Substitutions in an antibody Fv against a Streptomyces monooxygenase

The target is an antibiotic biosynthesis monooxygenase from Streptomyces.

Target sequence: MQPAAIEVVRFTVDPANTDKLLAEHPRFAAAVRENCEGLRSLKLLRVDERTWIDVAEWETRAHALKAAEALPELPACRPLFALIDEGLSMDVGEIAAQD

Starting Fv, with heavy (HC) and light (LC) chains each numbered sequentially: VH: EVKLEESGGGLVQPGGSLKLSCAASGFDIDDYRMSWVRQTPDKRLELVAATKHDGDKTYYPDSVKGRFTISRDRAKNTLYLQMSSLKSEDTAMYYCTRGEFLYFGPFDYWGQGTLVTVSA VL: DIVMTQSQKFMSTSVGDRVTVTCKASQNINKVFAWYQQKPGQSPKGLIYSANIRASGVPDRFIGSGSGTDFTLTISNVQSGDLAEYFCQQGRNNRYTFGAGTKLELK

Predicted structure:
Amino acid sequence: MQPAAIEVVRFTVDPANTDKLLAEHPRFAAAVRENCEGLRSLKLLRVDERTWIDVAEWETRAHALKAAEALPELPACRPLFALIDEGLSMDVGEIAAQD
Amino acid sequence: EVKLEESGGGLVQPGGSLKLSCAASGFDIDDYRMSWVRQTPDKRLELVAATKHDGDKTYYPDSVKGRFTISRDRAKNTLYLQMSSLKSEDTAMYYCTRGEFLYFGPFDYWGQGTLVTVSA
Amino acid sequence: DIVMTQSQKFMSTSVGDRVTVTCKASQNINKVFAWYQQKPGQSPKGLIYSANIRASGVPDRFIGSGSGTDFTLTISNVQSGDLAEYFCQQGRNNRYTFGAGTKLELK
Repeated sequence: MQPAAIEVVRFTVDPANTDKLLAEHPRFAAAVRENCEGLRSLKLLRVDERTWIDVAEWETRAHALKAAEALPELPACRPLFALIDEGLSMDVGEIAAQD
Repeated sequence: EVKLEESGGGLVQPGGSLKLSCAASGFDIDDYRMSWVRQTPDKRLELVAATKHDGDKTYYPDSVKGRFTISRDRAKNTLYLQMSSLKSEDTAMYYCTRGEFLYFGPFDYWGQGTLVTVSA
Repeated sequence: DIVMTQSQKFMSTSVGDRVTVTCKASQNINKVFAWYQQKPGQSPKGLIYSANIRASGVPDRFIGSGSGTDFTLTISNVQSGDLAEYFCQQGRNNRYTFGAGTKLELK
């Protein structure tokens, strides 16, 4: 039995495309739920004018990594990916403690 | 199935020109970042041209800036590299590559390469 | 441009060994970093992305680590099929640069 996992992806978007990002993100989330197993939640955080973080909880780390492999090939995800100017980090951590 | 197939390499004299082609299948090149990466005889890898999804922004390192031009033919799903004023140091295997931002790795697929030799 | 330094050009090893390939960036690149494997006569192949995420089909004995400026690729239980050259790469500001490569050889 594997613990639940949190995926954190930090990236930038040209500020002129903020409205497009916000419009596309729900479509991206729907595509992930339709095509990948184990997504529990997905939140888009705005850090500053151009910096954003996606925070996803997955049933397991393996689910998160399998989704990361599949998503670049999904046509429904490409409009979101086209808005990303630079990816800064991706981390997938298993939950070791929780209150 | 993603495939990238380069062509157009060959032997050319210094000062000459070549146009490389990269035929893409299994995906639309307008949906991805596309690049040319070369590998010199000493095995060093160097990006020589890159373009974003929509082709609005291009990047060239100083070593080739003003001499090389990346372009696309959307109808043929083909990427090009126009090379001019070639020098002996441009001798390399030239790879066409596809990239994706989410994984922070810009080269998830590579072609087989096409050899360019610049020799007097 | 950000310079990627792989200080070892060659590394000798035996089947079953553990080896560590290192790469240092000239400035902070966060985790915008990848490892590529190139076997003789083949094109490079993506191995590790985002410093520590294995590409599809890569065995779990390949472990990437690091953030900022110092990065490592550890190969445990080395197999004869791991004979290859390994290149690191950074992509900050969409300006991709590569290390000079580290060739893994069997003793």

All structures and binding outcomes here are computed predictions, not measurements.

1. HC R33H replaces an arginine that hydrogen-bonds to the backbone of target Asp85. The variant is predicted to behave as an improved binder and becomes the parent sequence. His33 makes no stable contact, but LC Asn30 and Ile53 now meet target Leu88 and Met90, while HC Tyr32, HC Arg98 and LC Ser56 lose polar links to target Pro72, Glu73 and Glu69. The gain may come from the Fv settling differently.

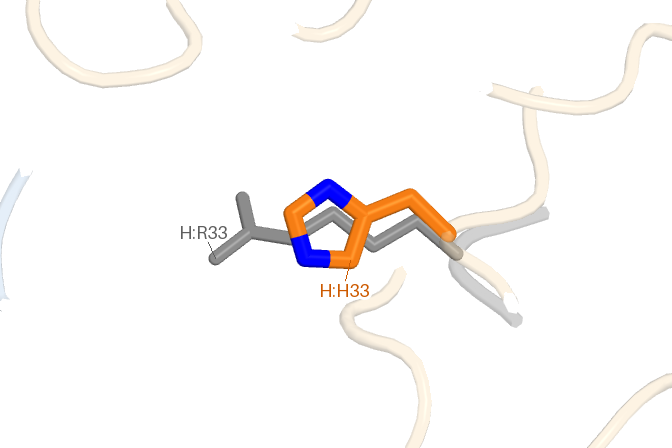
HC R33H, with the old binder overlaid on the new pose, is shown with the old side chain gray and the new one orange; target residues, blue in close-ups, are too distant to draw. Only one of the repeated predictions is pictured each time, with dashes for its possible hydrogen bonds; the text follows the consensus of the predictions, so the two can differ.

2. HC E100R, HC L102I and LC N30E alter residues that graze target Pro72, rest on Phe81 and rest on Leu88, respectively. Built from the parent sequence, this variant is predicted to be the stronger binder, and all three substitutions are carried forward. HC Arg100 forms a salt bridge with target Glu69, HC Ile102 reaches Ile84 as well as Phe81, and LC Glu30 pairs with Arg10 while staying against Leu88. Better charge matching and hydrophobic packing could both contribute.

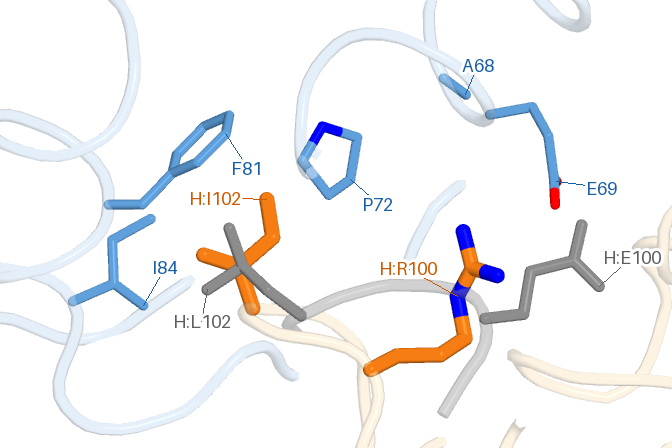
HC L102I and E100R are shown with target Glu69, Pro72, Phe81 and Ile84.

3. HC F101W and Y103L change a ring lying on target Phe81 and another lying against Ala68 and Met90. According to the structural model, the pair leaves binding essentially unaffected, so the parent stands. Trp101 spans target Pro72 and Phe81. Leu103 shifts to Val9, Ile84 and Gly87, making a backbone hydrogen bond with the glycine. The new contacts may simply offset those surrendered.

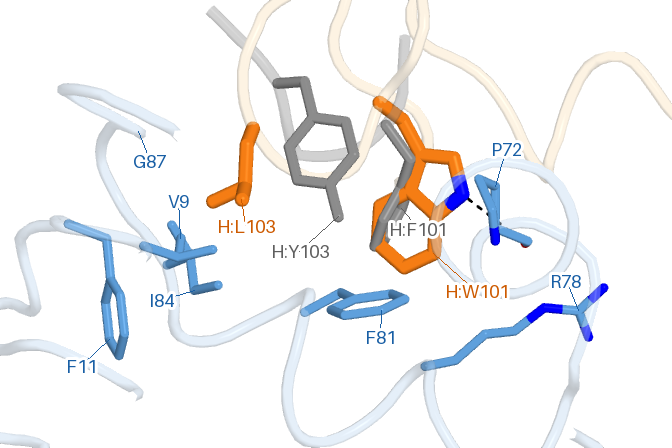
HC Y103L and F101W are shown with target Val9, Pro72, Phe81, Ile84 and Gly87.

4. HC F101L, LC I53T and LC S56H replace residues that touch target Phe81, Leu65 and, faintly, Glu69. Affinity is estimated to be close to that of the parent, which is retained. HC Leu101 still meets Phe81, LC Thr53 moves to Met90, and LC His56 lies against Glu69. HC Lys57 gains a salt bridge with target Asp85, while LC Ser50 loses its hydrogen bond to the Met90 backbone. These changes apparently balance.

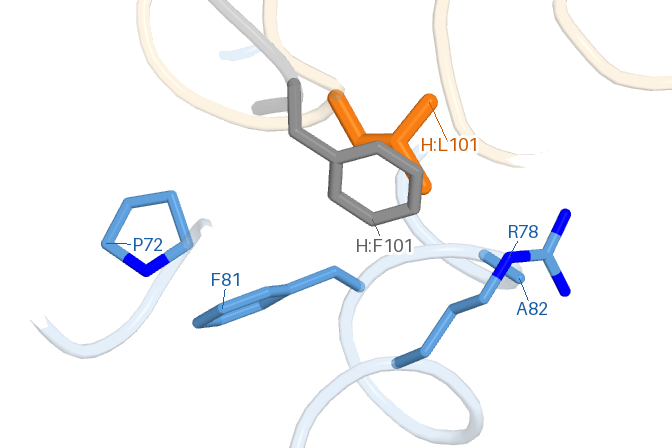
HC F101L is shown with target Pro72, Arg78, Phe81 and Ala82.

5. HC D31Y, HC Y32F and LC K31R are combined. In the parent, HC Asp31 touches target Arg78, HC Tyr32 hydrogen-bonds to Glu73 and Arg78, and LC Lys31 contacts Ser89, pairs with Asp91 and bonds backbone to backbone with Leu88. The variant is predicted to be a compromised binder and is set aside. HC Tyr31 stays on Arg78, but Phe32, lacking a hydroxyl, only leans against Pro72 and Glu73. LC Arg31 keeps the salt bridge but loses the backbone bond. The missing hydrogen bonds may outweigh small gains elsewhere.

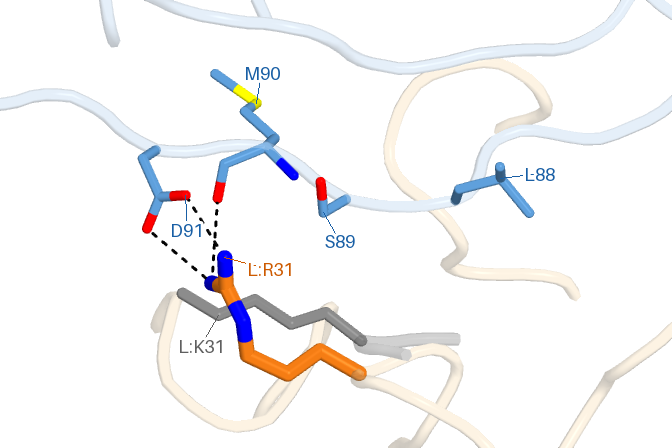
LC K31R is shown with target Leu88, Ser89, Met90 and Asp91.

6. LC R92K and N93R alter neighbors that hold target Glu86, the first by packing and a salt bridge, the second through a backbone hydrogen bond. Relative to the parent, this variant is the weaker predicted binder and is dropped. Arg93 preserves the backbone bond, but Lys92 only brushes Glu86 and Leu88. Positive charge alone seems insufficient here, perhaps because arginine's broad guanidinium group fits the glutamate better.

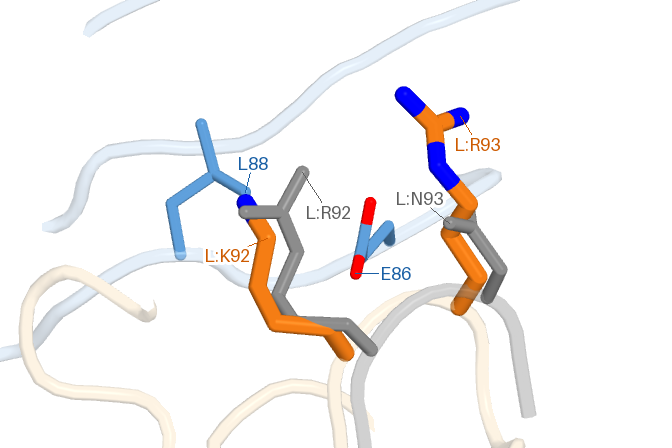
LC R92K and N93R are shown with target Glu86 and Leu88.

7. HC R100D reverses the charge of the residue paired with target Glu69. According to the model, it decreases binding, so Arg100 stays. Asp100 loses the salt bridge and scarcely reaches Pro72. With target Glu69 and Glu73 in this region, an acid is probably a poor match, consistent with the earlier gain when Glu100 was among the residues replaced.

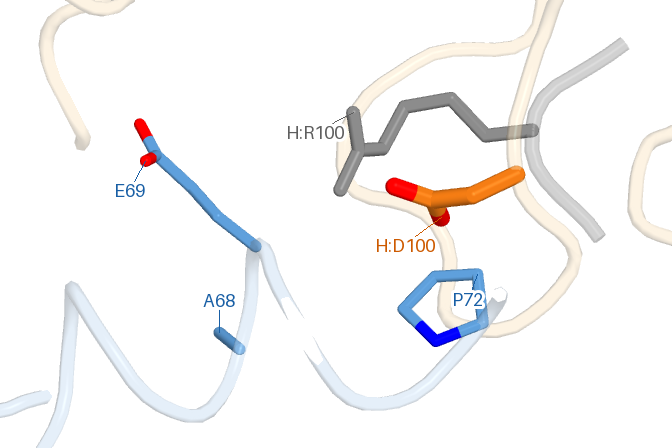
HC R100D is shown with target Ala68, Glu69 and Pro72.

8. HC H53L and LC I53M change residues touching target Ala82 and Leu65, respectively. Estimated affinity is close to the parent's, and neither is adopted. HC Leu53 remains on Ala82, while LC Met53 turns to Val92. Exchanging one modest nonpolar contact for another seems to matter little.

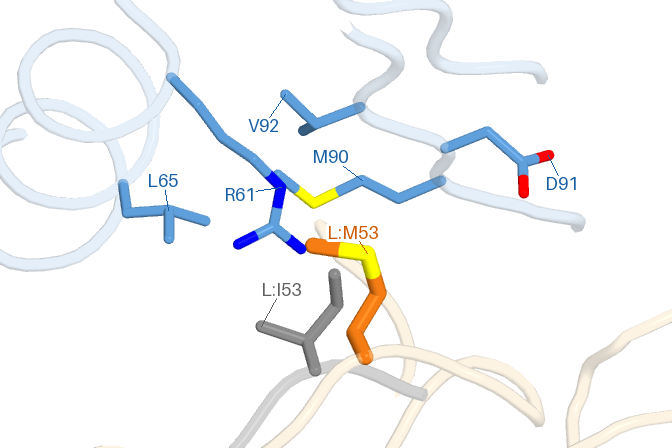
LC I53M is shown with target Leu65, Met90 and Val92.

9. HC F101W, now alone, enlarges the ring resting on target Phe81. The variant is predicted to behave as a binder equivalent to the parent, which is kept. Trp101 meets the same Phe81, and HC Tyr32 gains a hydrogen bond to the target Pro72 backbone. Extra aromatic bulk appears to be tolerated without benefit.

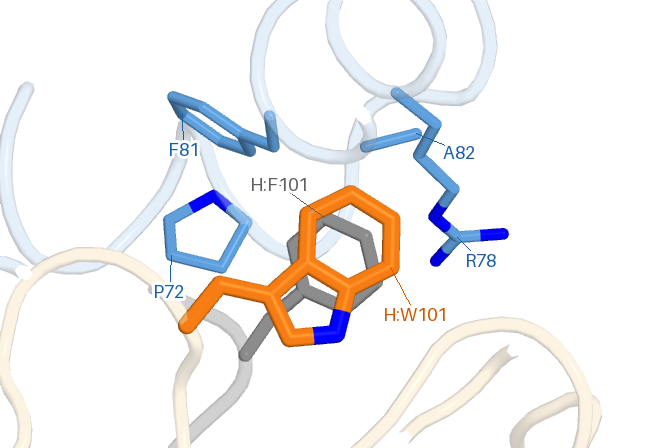
HC F101W is shown with target Pro72, Arg78, Phe81 and Ala82.

10. HC Y32F, Y103R and F104L replace the tyrosine bonded to target Glu73 and Arg78, the tyrosine against Ala68 and Met90, and a phenylalanine lying along the strand from Gly87 to Met90. Compared with the parent, this is predicted to be the weaker binder, and it is discarded. Phe32 again forgoes the hydrogen bonds, Arg103 trades its packing for a salt bridge with Glu69, and the smaller Leu104 still follows the strand. LC Ser50 also loses its bond to target Met90. The new ion pair apparently cannot cover these losses.

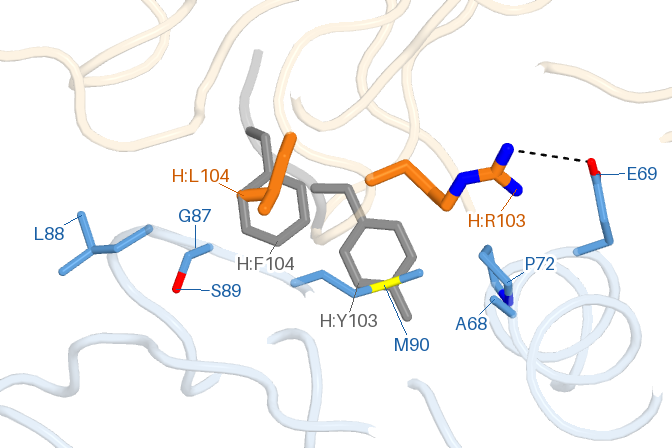
HC F104L and Y103R are shown with target Ala68, Glu69 and Gly87 through Met90.

11. HC I102L, HC F104V and LC R92N alter the residues on target Phe81 and Ile84, on Gly87 through Met90, and on Glu86, respectively. In the model, they sharply decrease binding, and the parent is unchanged. HC Leu102 keeps both partners, but Val104 hardly reaches the strand and LC Asn92 has no salt bridge. LC Lys31 also slips off target Ser89. Loosening several holds on one strand probably explains the large drop.

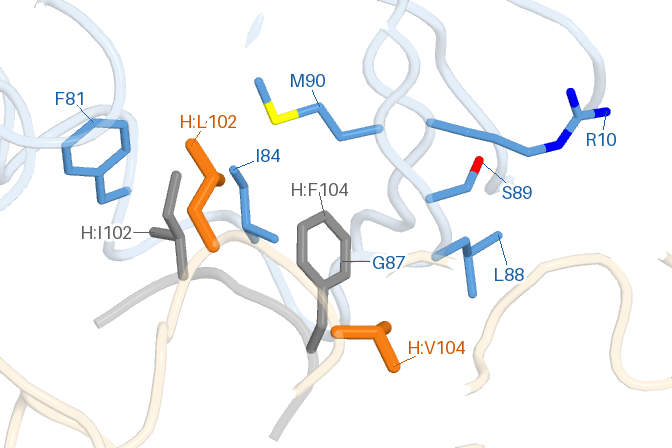
HC F104V and I102L are shown with target Phe81, Ile84 and Gly87 through Met90.

12. HC D31V, Y32D and F101Y replace residues that touch target Arg78, hydrogen-bond to Glu73 and Arg78, and rest on Phe81, respectively. Affinity is estimated to be near that of the parent, which remains in place. Val31 and Tyr101 keep their partners, whereas Asp32 has no lasting contact. HC Arg100 gains packing against target Pro72 and a salt bridge with Glu73, which may compensate. The Tyr32 hydrogen bonds therefore do not appear indispensable.

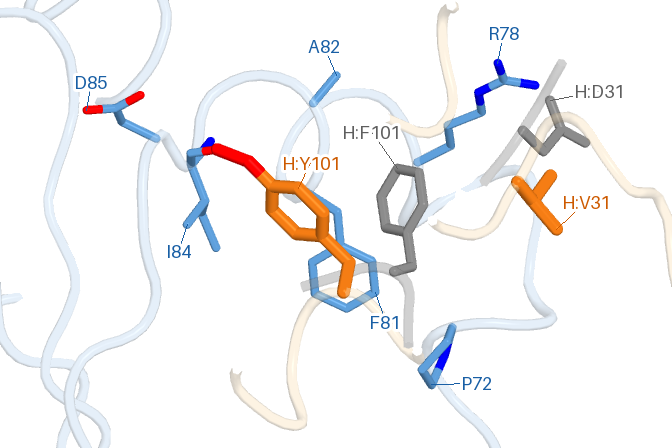
HC F101Y and D31V are shown with target Pro72, Arg78 and Phe81.

13. LC V32I and S50I enlarge a valine against target Leu88 and a serine hydrogen-bonded to the Met90 backbone. The variant is predicted to be a severely compromised binder and is not kept. Ile32 touches Glu86 and Leu88, and Ile50 touches Ser89 and Met90 without the hydrogen bond. LC Arg92 loses its packing against Glu86, although LC Asn94 gains a bond to the Asp85 backbone. The added bulk may crowd the light chain's fit along the strand.

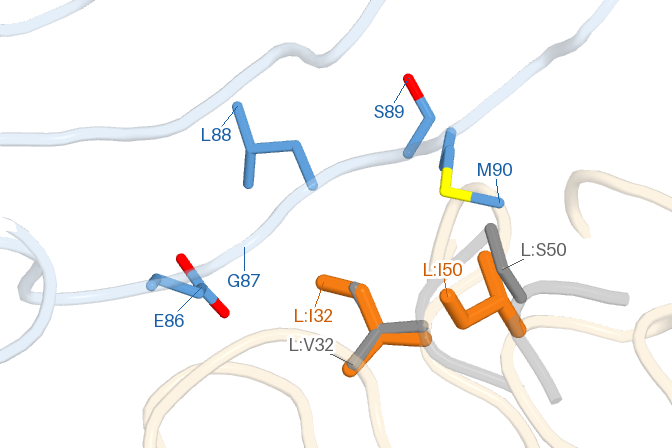
LC V32I and S50I are shown with target Glu86 through Met90.

14. HC I102A, LC V32A and LC S50I change the residues on target Phe81 and Ile84, on Leu88, and on the Met90 backbone, respectively. Against the parent, this is the weaker predicted binder, and it is dropped. Both alanines retain only glancing contacts, and Ile50 again substitutes packing for a hydrogen bond. LC Arg92 shifts its packing from target Glu86 to Leu88. Lost hydrophobic contact and the unsuitable fit of Ile50 are both plausible causes.

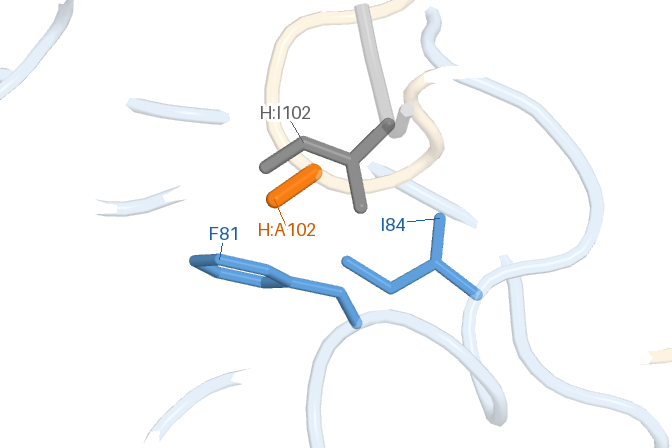
HC I102A is shown with target Phe81 and Ile84.

15. LC N52Y replaces an asparagine that only skims target Met90 and Asp91. According to the model, it decreases binding, so Asn52 stays. Tyr52 lies against Asp91 and hydrogen-bonds to the Val92 backbone. These added contacts do not explain the decline.

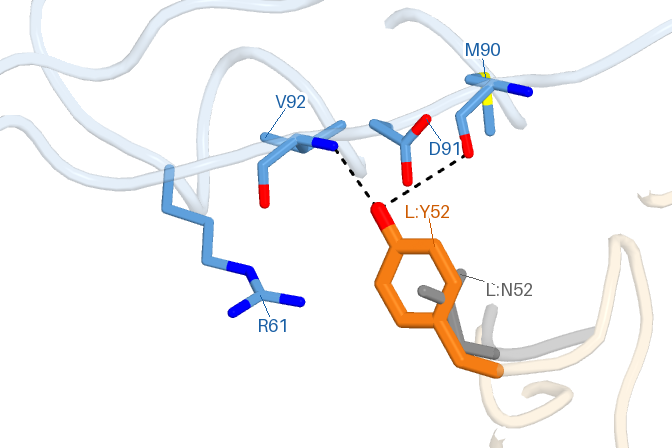
LC N52Y is shown with target Met90, Asp91 and Val92.

16. HC Y32T, HC I102F and LC S50R alter the residues bonded to target Glu73 and Arg78, resting on Phe81 and Ile84, and bonded to Met90, respectively. Estimated affinity is lower than that of the parent, which is retained. HC Thr32 loses steady contact, Phe102 extends to target Val9, Phe11 and Gly87, and LC Arg50 bonds to the Gly87 backbone instead of Met90. A large residue at LC 50 may again be the cost, so the value of Phe102 remains unresolved.

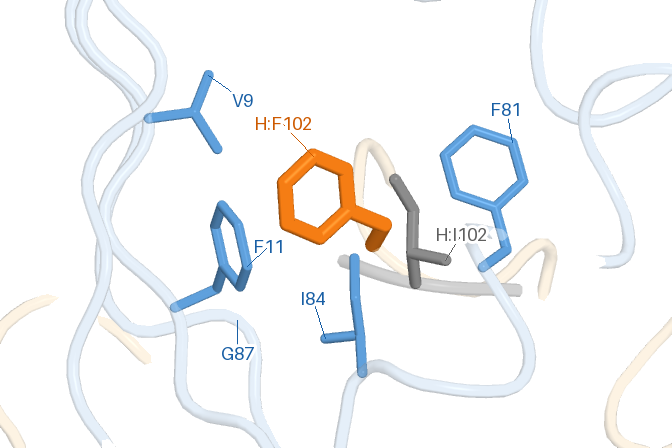
HC I102F is shown with target Val9, Phe11, Phe81, Ile84 and Gly87.

17. HC F101P and LC N93M replace the ring on target Phe81 and the asparagine whose backbone bonds to Glu86. The variant is predicted to behave as an improved binder, and both substitutions are adopted. HC Pro101 touches Pro72 and Phe81, while LC Met93 keeps the backbone bond and adds packing against Glu86. HC His53 also reaches target Phe81, and LC Asn52 hydrogen-bonds to Asp91. Proline may stiffen the CDR-H3 loop and methionine may add buried surface, but their contributions cannot be separated.

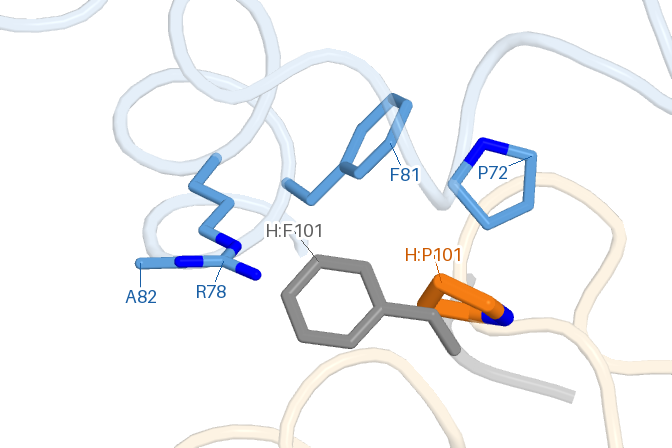
HC F101P is shown with target Pro72, Arg78, Phe81 and Ala82.

Variant 17 is the best design overall, carrying HC R33H, E100R, F101P and L102I with LC N30E and N93M. It is predicted to bind far better than the starting Fv, and its interface is modelled with confidence.

Final sequence: VH: EVKLEESGGGLVQPGGSLKLSCAASGFDIDDYHMSWVRQTPDKRLELVAATKHDGDKTYYPDSVKGRFTISRDRAKNTLYLQMSSLKSEDTAMYYCTRGRPIYFGPFDYWGQGTLVTVSA VL: DIVMTQSQKFMSTSVGDRVTVTCKASQNIEKVFAWYQQKPGQSPKGLIYSANIRASGVPDRFIGSGSGTDFTLTISNVQSGDLAEYFCQQGRMNRYTFGAGTKLELK

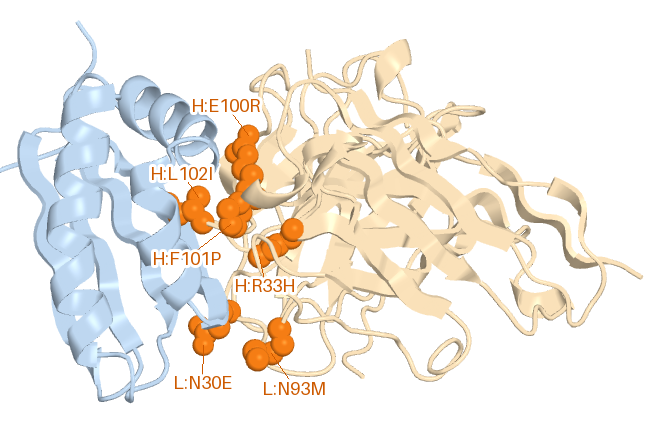
The whole final complex is shown with the target pale blue, the binder pale orange and the side chains that differ from the start as orange spheres.

The predictions favor a close fit along the target strand from Asp85 to Asp91. LC Arg92 and Lys31 supply positive charges for target Glu86 and Asp91, the backbones of LC Lys31 and Met93 hydrogen-bond to Leu88 and Glu86, and LC Ser50 bonds to the Met90 backbone. HC Phe104 and LC Val32 provide nonpolar cover. Variants that shrink HC Phe104, enlarge LC Ser50 or replace LC Arg92 all lose predicted affinity, although each carries other substitutions too.

On the helical side, target Pro72 and Phe81 suit nonpolar residues at HC 101 and 102, with proline and isoleucine in the best design and no evident reward for a larger ring at 101. HC Tyr32 and Tyr103 add packing and hydrogen bonds but appear replaceable in some combinations. Arginine is favored over aspartate at HC 100, near target Glu69, although neither its salt bridge nor that of LC Glu30 persists in the final model. The clearest substitutions to avoid, each predicted to weaken binding on its own, are aspartate at HC 100 and tyrosine at LC 52.